Target: a MarR family winged helix-turn-helix transcriptional regulator from Rhodobacterales

Target sequence: MTSNPEVPKFDQDRVQRGRDIYDLCSAISKESMKRRQAQLGLIGLSAGTASFIRAVGDREDLTLSDVARALRVETATLSSLAVRMERDGLLIRQPSPKDKRAMLLCLTPRARELGQQAELIANVELADVTYGLSEPEQIQLVKSLKHVLQNLDDISM

Starting minibinder: MKKTIFELREEAREVRQEIFELAFKAKNPEMKKFLVKLLIDFMRLHNEVLYMGKTEEELEEAAEIIEEVRELLEELKEEVEELNSQ

Structure prediction before any mutation:
């Protein structure tokens, strides 16, 4: 490192802390997804199926395109999943009484039970993710990450 | 001596992780199904009793269940190893 006063110096510790934040957030995201997929797999669900179940919930007035819109994917992408879910006893499709060409979705009781199990898994993991941190540390961590995110949003303008 | 809620949560976390790992490891379908059911039931205990603010009596019952499951896991680990070797 040069100490020439005419050349700006980078604060290496500050630069490294920024890099650490990026690397840790990426690792946390990847690890949480891997764990969720493994846990859902034990109860026979893919992440896609779990998201579909959550999007439909208790409603019986949704079409496949409504669910695709909620999940921000193409309807065609969900078509094969819906067929598999019907085959597996998780989904029933019925013609709309008000529009003969519309097919309405209904989750079976089995799918509703699996959805509840998926939510339980998610809640327990989220409660565990801050194990070993005090409540003030948890609150400060969330606050600090929000600040970092806001800085990134401002820069991208 | 009565365990604190913090100690109970720690023990439950450890037991839950062991059930999860054993269920993932099990190759025998019936054993895997049993372990998955045990895991789900234990997660309900963990969430509903230890995080949702239950009575002292419910916490004591949960502590007994956690200990019973821990003892059962020692037997289940051996059984899974034996079945996986078949």
């Amino acid at each position: 490192m040069t100490s020439n006063p005419e050349v700006p110096k980078f604060d290496q510790d500050r630069v490294q802390r920024g890099r650490d934040i990026y690397d840790l957030c990426s690792a946390i995201s990847k690890e949480s997804m891997k764990r969720r997929q493994a846990q859902l797999g034990l109860i026979g669900l893919s992440a896609g199926t779990a998201s579909f179940i959550r999007a439909v919930g208790d409603r019986e007035d949704l079409t496949l395109s409504d669910v695709a819109r909620a999940l921000r994917v193409e309807t065609a992408t969900l078509s094969s999943l819906a067929v598999r879910m019907e085959r597996d006893g998780l989904l029933i499709r019925q013609p709309s009484p008000k529009d003969k060409r519309a097919m309405l979705l209904c989750l079976t009781p089995r799918a509703r039970e699996l959805g509840q199990q998926a939510e339980l898994i998610a809640n327990v993991e989220l409660a565990d993710v801050t194990y070993g941190l005090s409540e003030p540390e948890q609150i400060q961590l969330v606050k600090s990450l929000k600040h970092v995110l806001q800085n990134l949003d401002d820069i991208s303008m | 001596m009565k365990k604190t809620i913090f100690e109970l949560r720690e023990e439950a976390r450890e037991v839950r992780q062991e059930i999860f790992e054993l269920a993932f490891k099990a190759k025998n379908p019936e054993m895997k199904k049993f372990l998955v059911k045990l895991l789900i039931d234990f997660m309900r205990l963990h969430n509903e009793v230890l995080y949702m603010g239950k009575t002292e009596e419910e916490l004591e019952e949960a502590a007994e269940i956690i200990e019973e499951v821990r003892e059962l896991l020692e037997e289940l680990k051996e059984e899974v190893e034996e079945l996986n070797s078949q």

All structures and binding outcomes here are computed predictions, and none has been measured.

## Design 1: E10Y + V36D

Is predicted binding increased, decreased or unchanged by the binder swaps E10Y + V36D?

Result: Greatly decreased. Originally, E10 on binder helix 1 hydrogen-bonds to and rests against target Y131, while V36 on helix 2 meets target L42. The variant has no reliable modelled pose. A charge beside that leucine is a plausible cause, but the two swaps are not separated. The starting binder remains the working design.

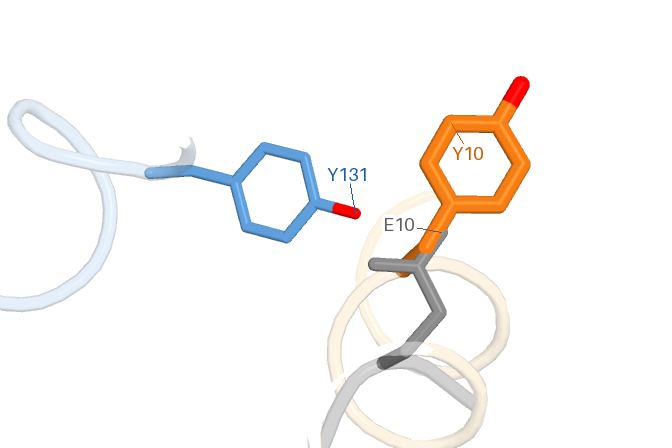
E10Y beside target Y131, with the old side chain in gray, the new one in orange and the target in blue. Here and below, any dashes link polar atoms that lie close in one sampled model; the description keeps to bonds found in a majority of the models.

## Design 2: L39W

What does L39W do to predicted affinity for the target?

Result: Raises it. L39, on binder helix 2, only grazes target L42, whereas tryptophan lies against target Q39, L42 and I121. The broad ring probably covers surface that leucine cannot reach. L39W joins the working design.

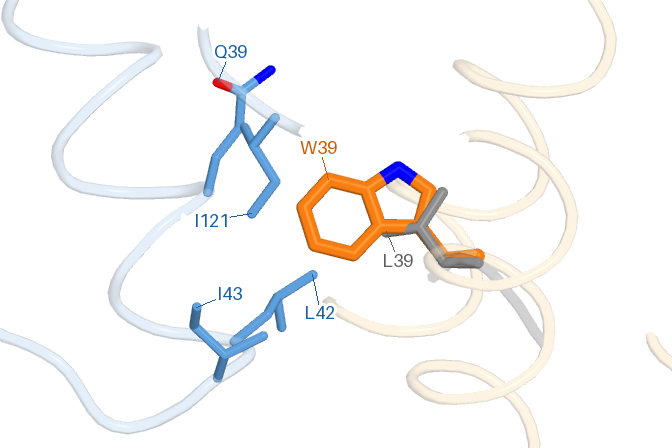
L39W with target Q39, L42, I43 and I121.

## Design 3: E10M

Is E10M expected to harm or help the complex?

Result: Neither; it is roughly neutral. Glutamate and methionine both lean on target Y131 from helix 1, suggesting that this contact does not need a negative charge. The binder keeps E10.

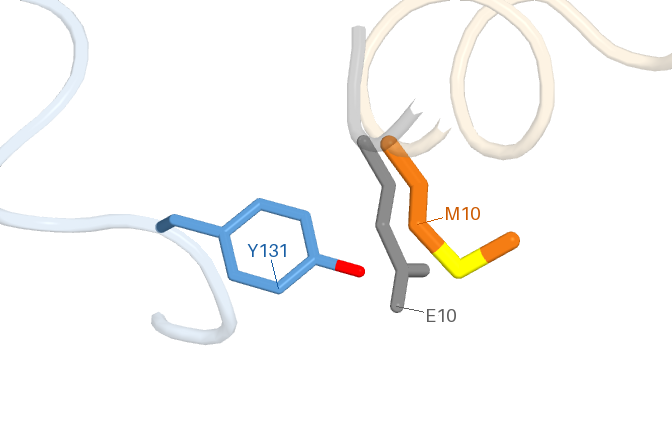
E10M next to target Y131.

## Design 4: M43S

Does M43S weaken the modelled interaction?

Result: No, it is predicted to tighten. M43, on binder helix 2, touches target L120, I121 and V124, while serine keeps only L120. Elsewhere, binder Q17 gains a hydrogen bond to target R35. The smaller side chain may let the helices settle better, though the local contacts alone do not explain the gain. M43S is carried forward.

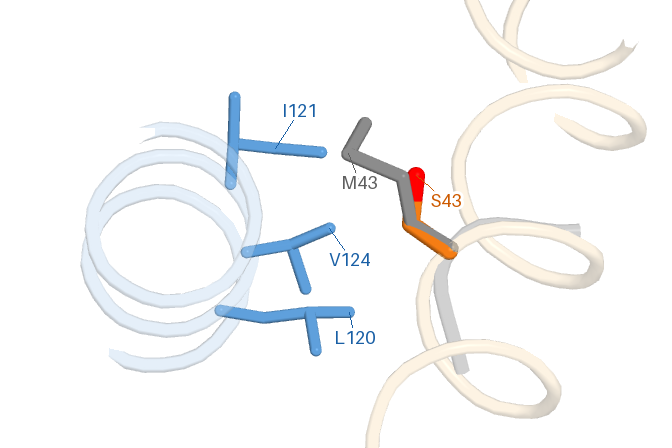
M43S with target L120, I121 and V124.

## Design 5: F24V

F24V would impair recognition of the target. True?

Result: Not true; predicted recognition stays steady. F24, on binder helix 1, only brushes target A38 and L42. Valine settles against L42, as does the binder's A23, but these nonpolar contacts bring no clear benefit. The swap is set aside.

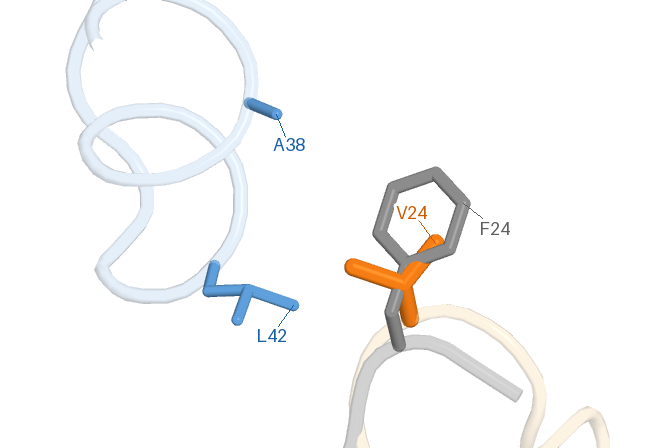
F24V near target A38 and L42.

## Design 6: Q17E

Would Q17E make the binder better?

Result: Probably not; predicted binding looks unchanged. The hydrogen bond from this helix 1 position to target R35 becomes a salt bridge. The cost of drawing a charge away from water may offset the added attraction. The binder keeps Q17.

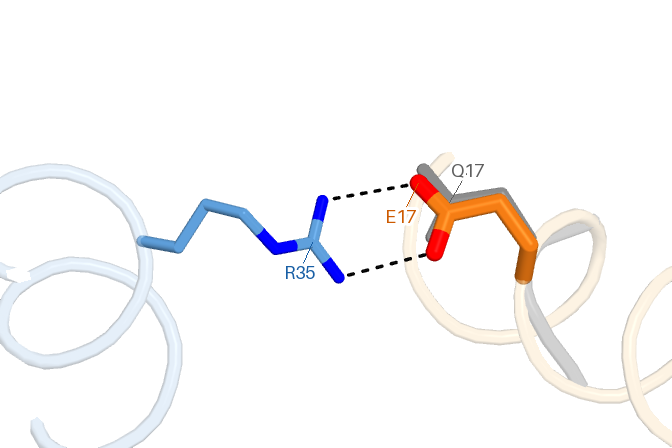
Q17E beside target R35.

## Design 7: N47A

Does N47A leave computed binding increased, decreased or unchanged?

Result: Unchanged. N47, on binder helix 2, rests on target V124, while alanine scarcely reaches target L120 and V124. The asparagine's amide apparently contributes little on this nonpolar patch. The swap is not kept.

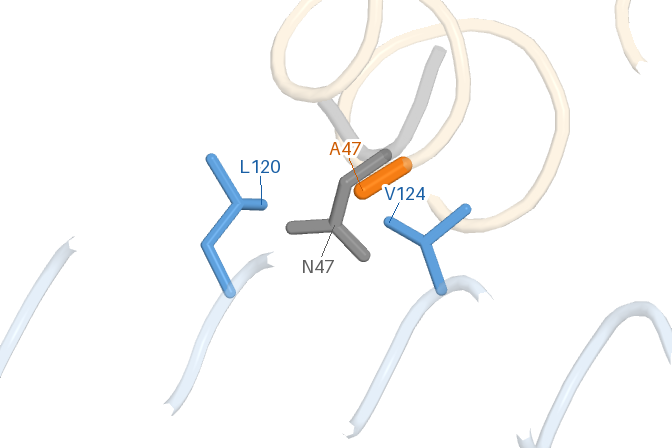
N47A with target L120 and V124.

## Design 8: H46T

What happens to predicted affinity with H46T?

Result: It falls. H46, on binder helix 2, sits against target V124, but threonine makes no lasting target contact, probably because it is too short. Binder S43 also loses target L120, and new contacts from binder A23 and F24 to target L42 do not compensate. H46 stays.

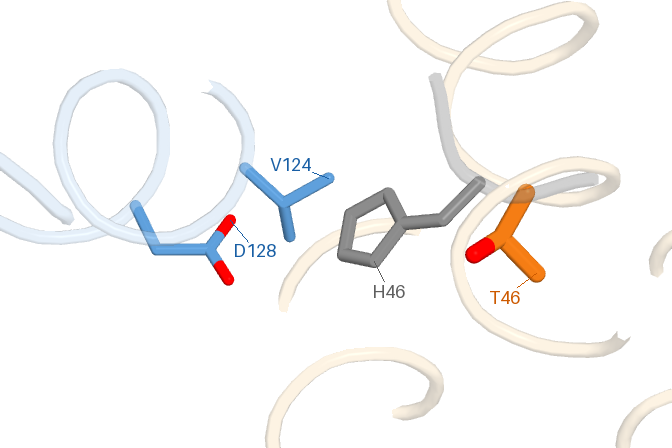
H46T near target V124 and D128.

## Design 9: N47F

Is N47F harmful or helpful to the modelled complex?

Result: Helpful. Where asparagine meets only target V124, phenylalanine reaches from helix 2 across target L120, N123, V124 and A127. Binder A23 also picks up target L42. Since alanine here is neutral, the gain likely comes from covering this largely nonpolar patch, beyond simply removing the amide. N47F enters the working design.

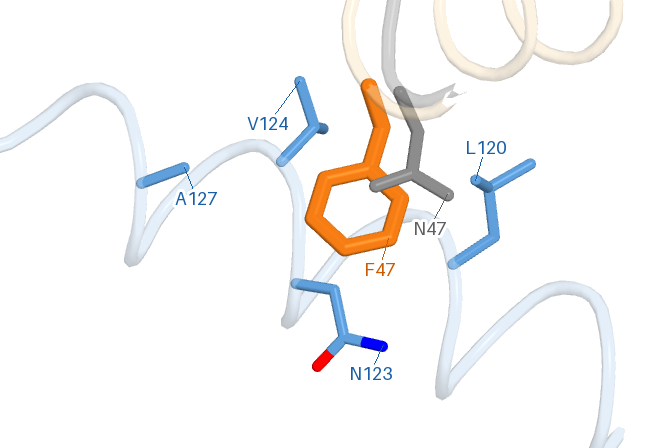
N47F with target L120, N123, V124 and A127.

## Design 10: R44V

Does R44V weaken the interaction between binder and target?

Result: Yes, it is predicted to weaken sharply. R44, on binder helix 2, lies along target L120, which valine hardly reaches. Binder R16 also loses its salt bridges to target E125 and D128, and binder F47 loses target A127. Arginine's long side chain may help hold the binder at an angle that supports those contacts. R44 is retained.

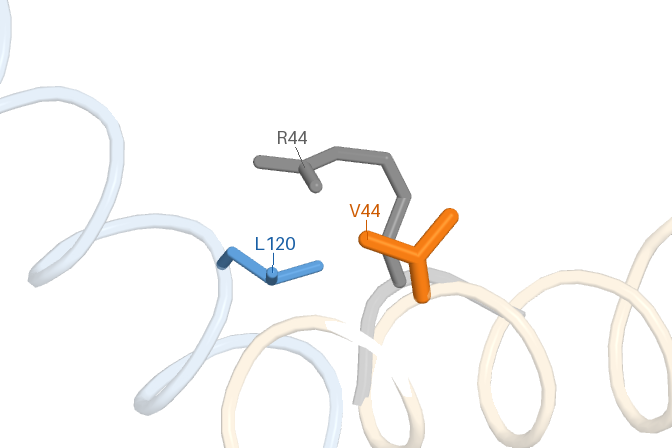
R44V beside target L120.

## Design 11: E10K + F24E

Is it true that E10K + F24E would impair recognition?

Result: Not true; predicted recognition improves. Both swaps are on binder helix 1. Lysine stays against target Y131 without glutamate's hydrogen bond, and binder F6 now meets that ring too. E24 gives up phenylalanine's packing against target L42 and only skims target A38 and L42. The contacts do not clearly explain the gain, and neither swap can be credited alone. Both are carried forward.

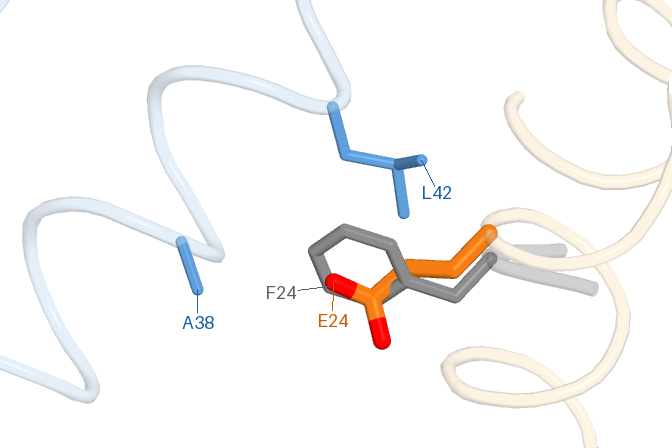
F24E near target A38 and L42.

## Design 12: K10R

Would K10R improve the binder?

Result: Probably not; computed binding looks the same. Lysine and arginine both offer a long, positively charged side chain from helix 1, and both rest on target Y131. The working design keeps K10.

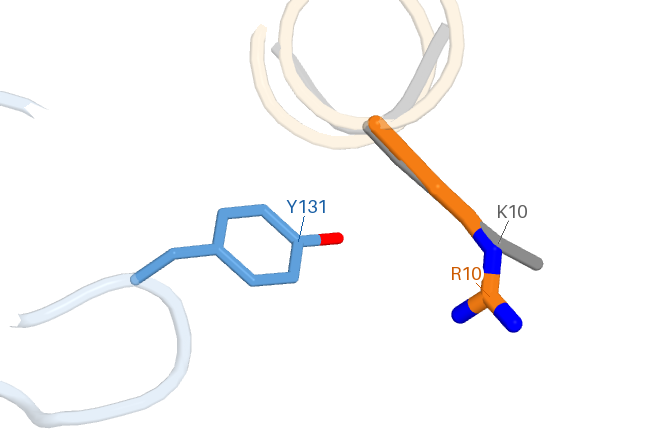
K10R next to target Y131.

## Design 13: V36E

Is predicted binding increased, decreased or unchanged by V36E?

Result: Decreased. Glutamate still meets target L42 from helix 2, as valine does, but probably pays for placing a charge against a nonpolar side chain. This supports suspicion of V36D in design 1 without proving it responsible. The binder keeps V36.

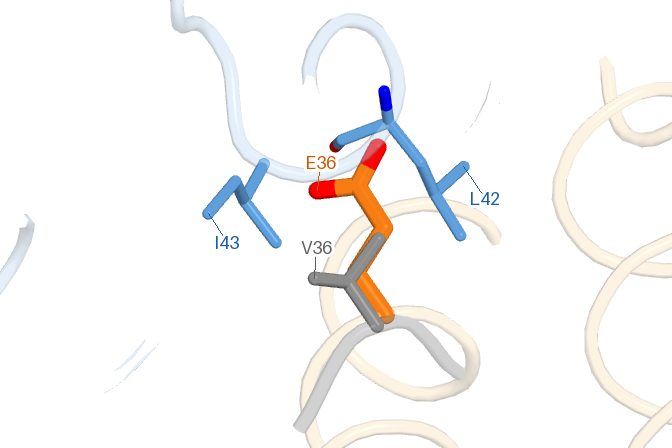
V36E with target L42 and I43.

## Design 14: F6Y

What does F6Y do to expected affinity?

Result: Leaves it unchanged. F6, on binder helix 1, lies against target Y131, while tyrosine makes only a glancing contact. Close packing here appears dispensable. The swap is not adopted.

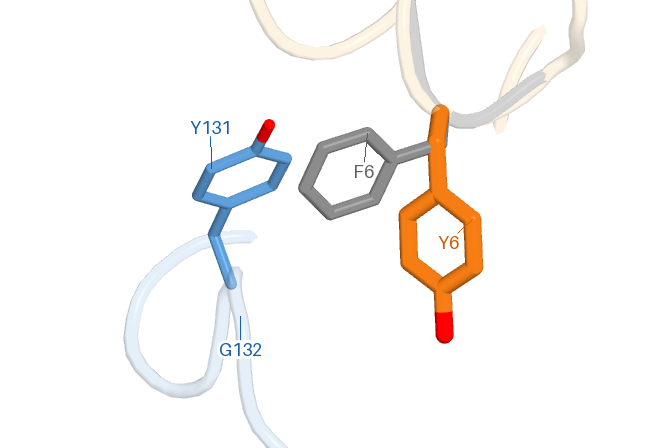
F6Y near target Y131 and G132.

## Design 15: K37D

Is K37D predicted to be harmful or helpful to the complex?

Result: Neither. This helix 2 position has no persistent target contact as lysine or as aspartate, which is probably why reversing its charge matters little. The binder keeps K37.

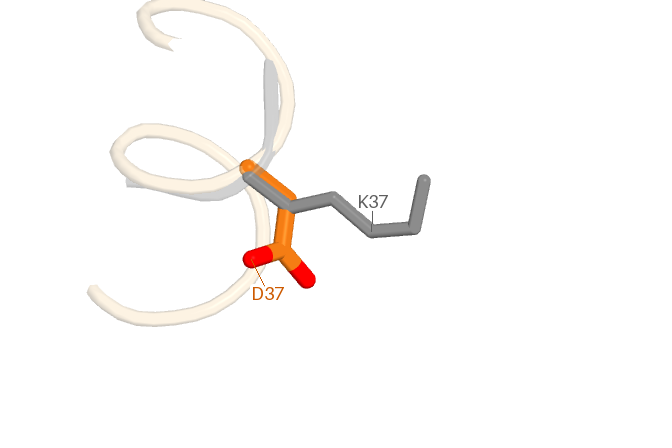
K37D, with no target residue close enough to draw.

## Design 16: F6E + K33D

Does F6E + K33D weaken the interaction?

Result: No, the modelled interaction is essentially unaffected. On binder helix 1, E6 loses most of phenylalanine's contact with target Y131. On helix 2, neither K33 nor D33 steadily engages the target. Both positions seem tolerant, although opposing effects could cancel. Neither swap is kept.

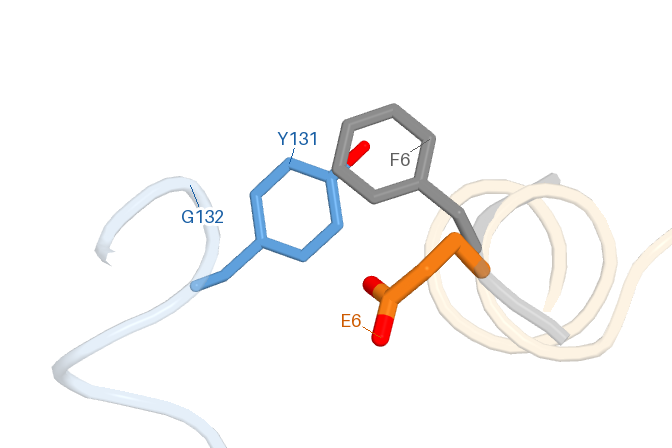
F6E near target Y131 and G132.

## Which design ranks highest?

Design 11 does, carrying E10K + F24E + L39W + M43S + N47F. Its predicted binding is far better than that of the starting binder, and its interface is modelled with confidence.

Final sequence: MKKTIFELRKEAREVRQEIFELAEKAKNPEMKKFLVKLWIDFSRLHFEVLYMGKTEEELEEAAEIIEEVRELLEELKEEVEELNSQ

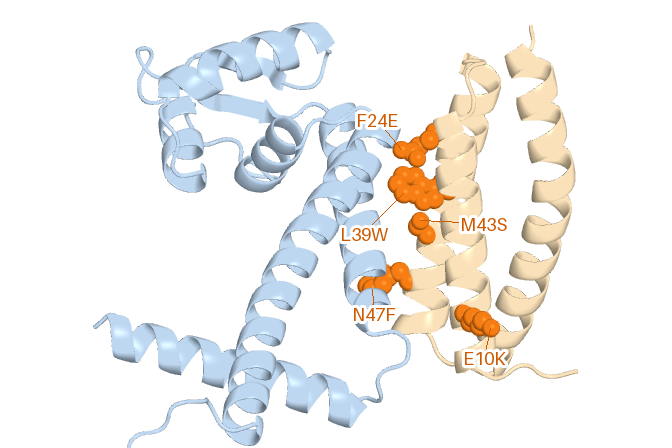
The whole final complex, with the target in pale blue, the binder in pale orange and side chains that differ from the start as orange spheres.

## What does this target want from a binder?

The predictions favor broad coverage of the target's nonpolar helical surface, especially by aromatic side chains on binder helix 2. W39 spans target Q39, L42 and I121, and F47 covers target L120, N123, V124 and A127. Binder F20, A23 and V36 also gather around target L42, while binder I40 meets target I43, Q117 and I121. Bulk is not favored everywhere: at binder position 43, serine outranks methionine.

The target's acidic residues take polar partners in the final model. Binder R13 and R16 form salt bridges with target D128 and E125, respectively, and binder Y51 hydrogen-bonds to D128, though no swap tests these directly. Binder F6, R9 and K10 lie against target Y131, a more forgiving region, and K10 with E24 is favored as a pair.

The predictions argue against an acidic side chain at binder position 36, and against trading the reach of binder R44 or H46 for a short, branched side chain.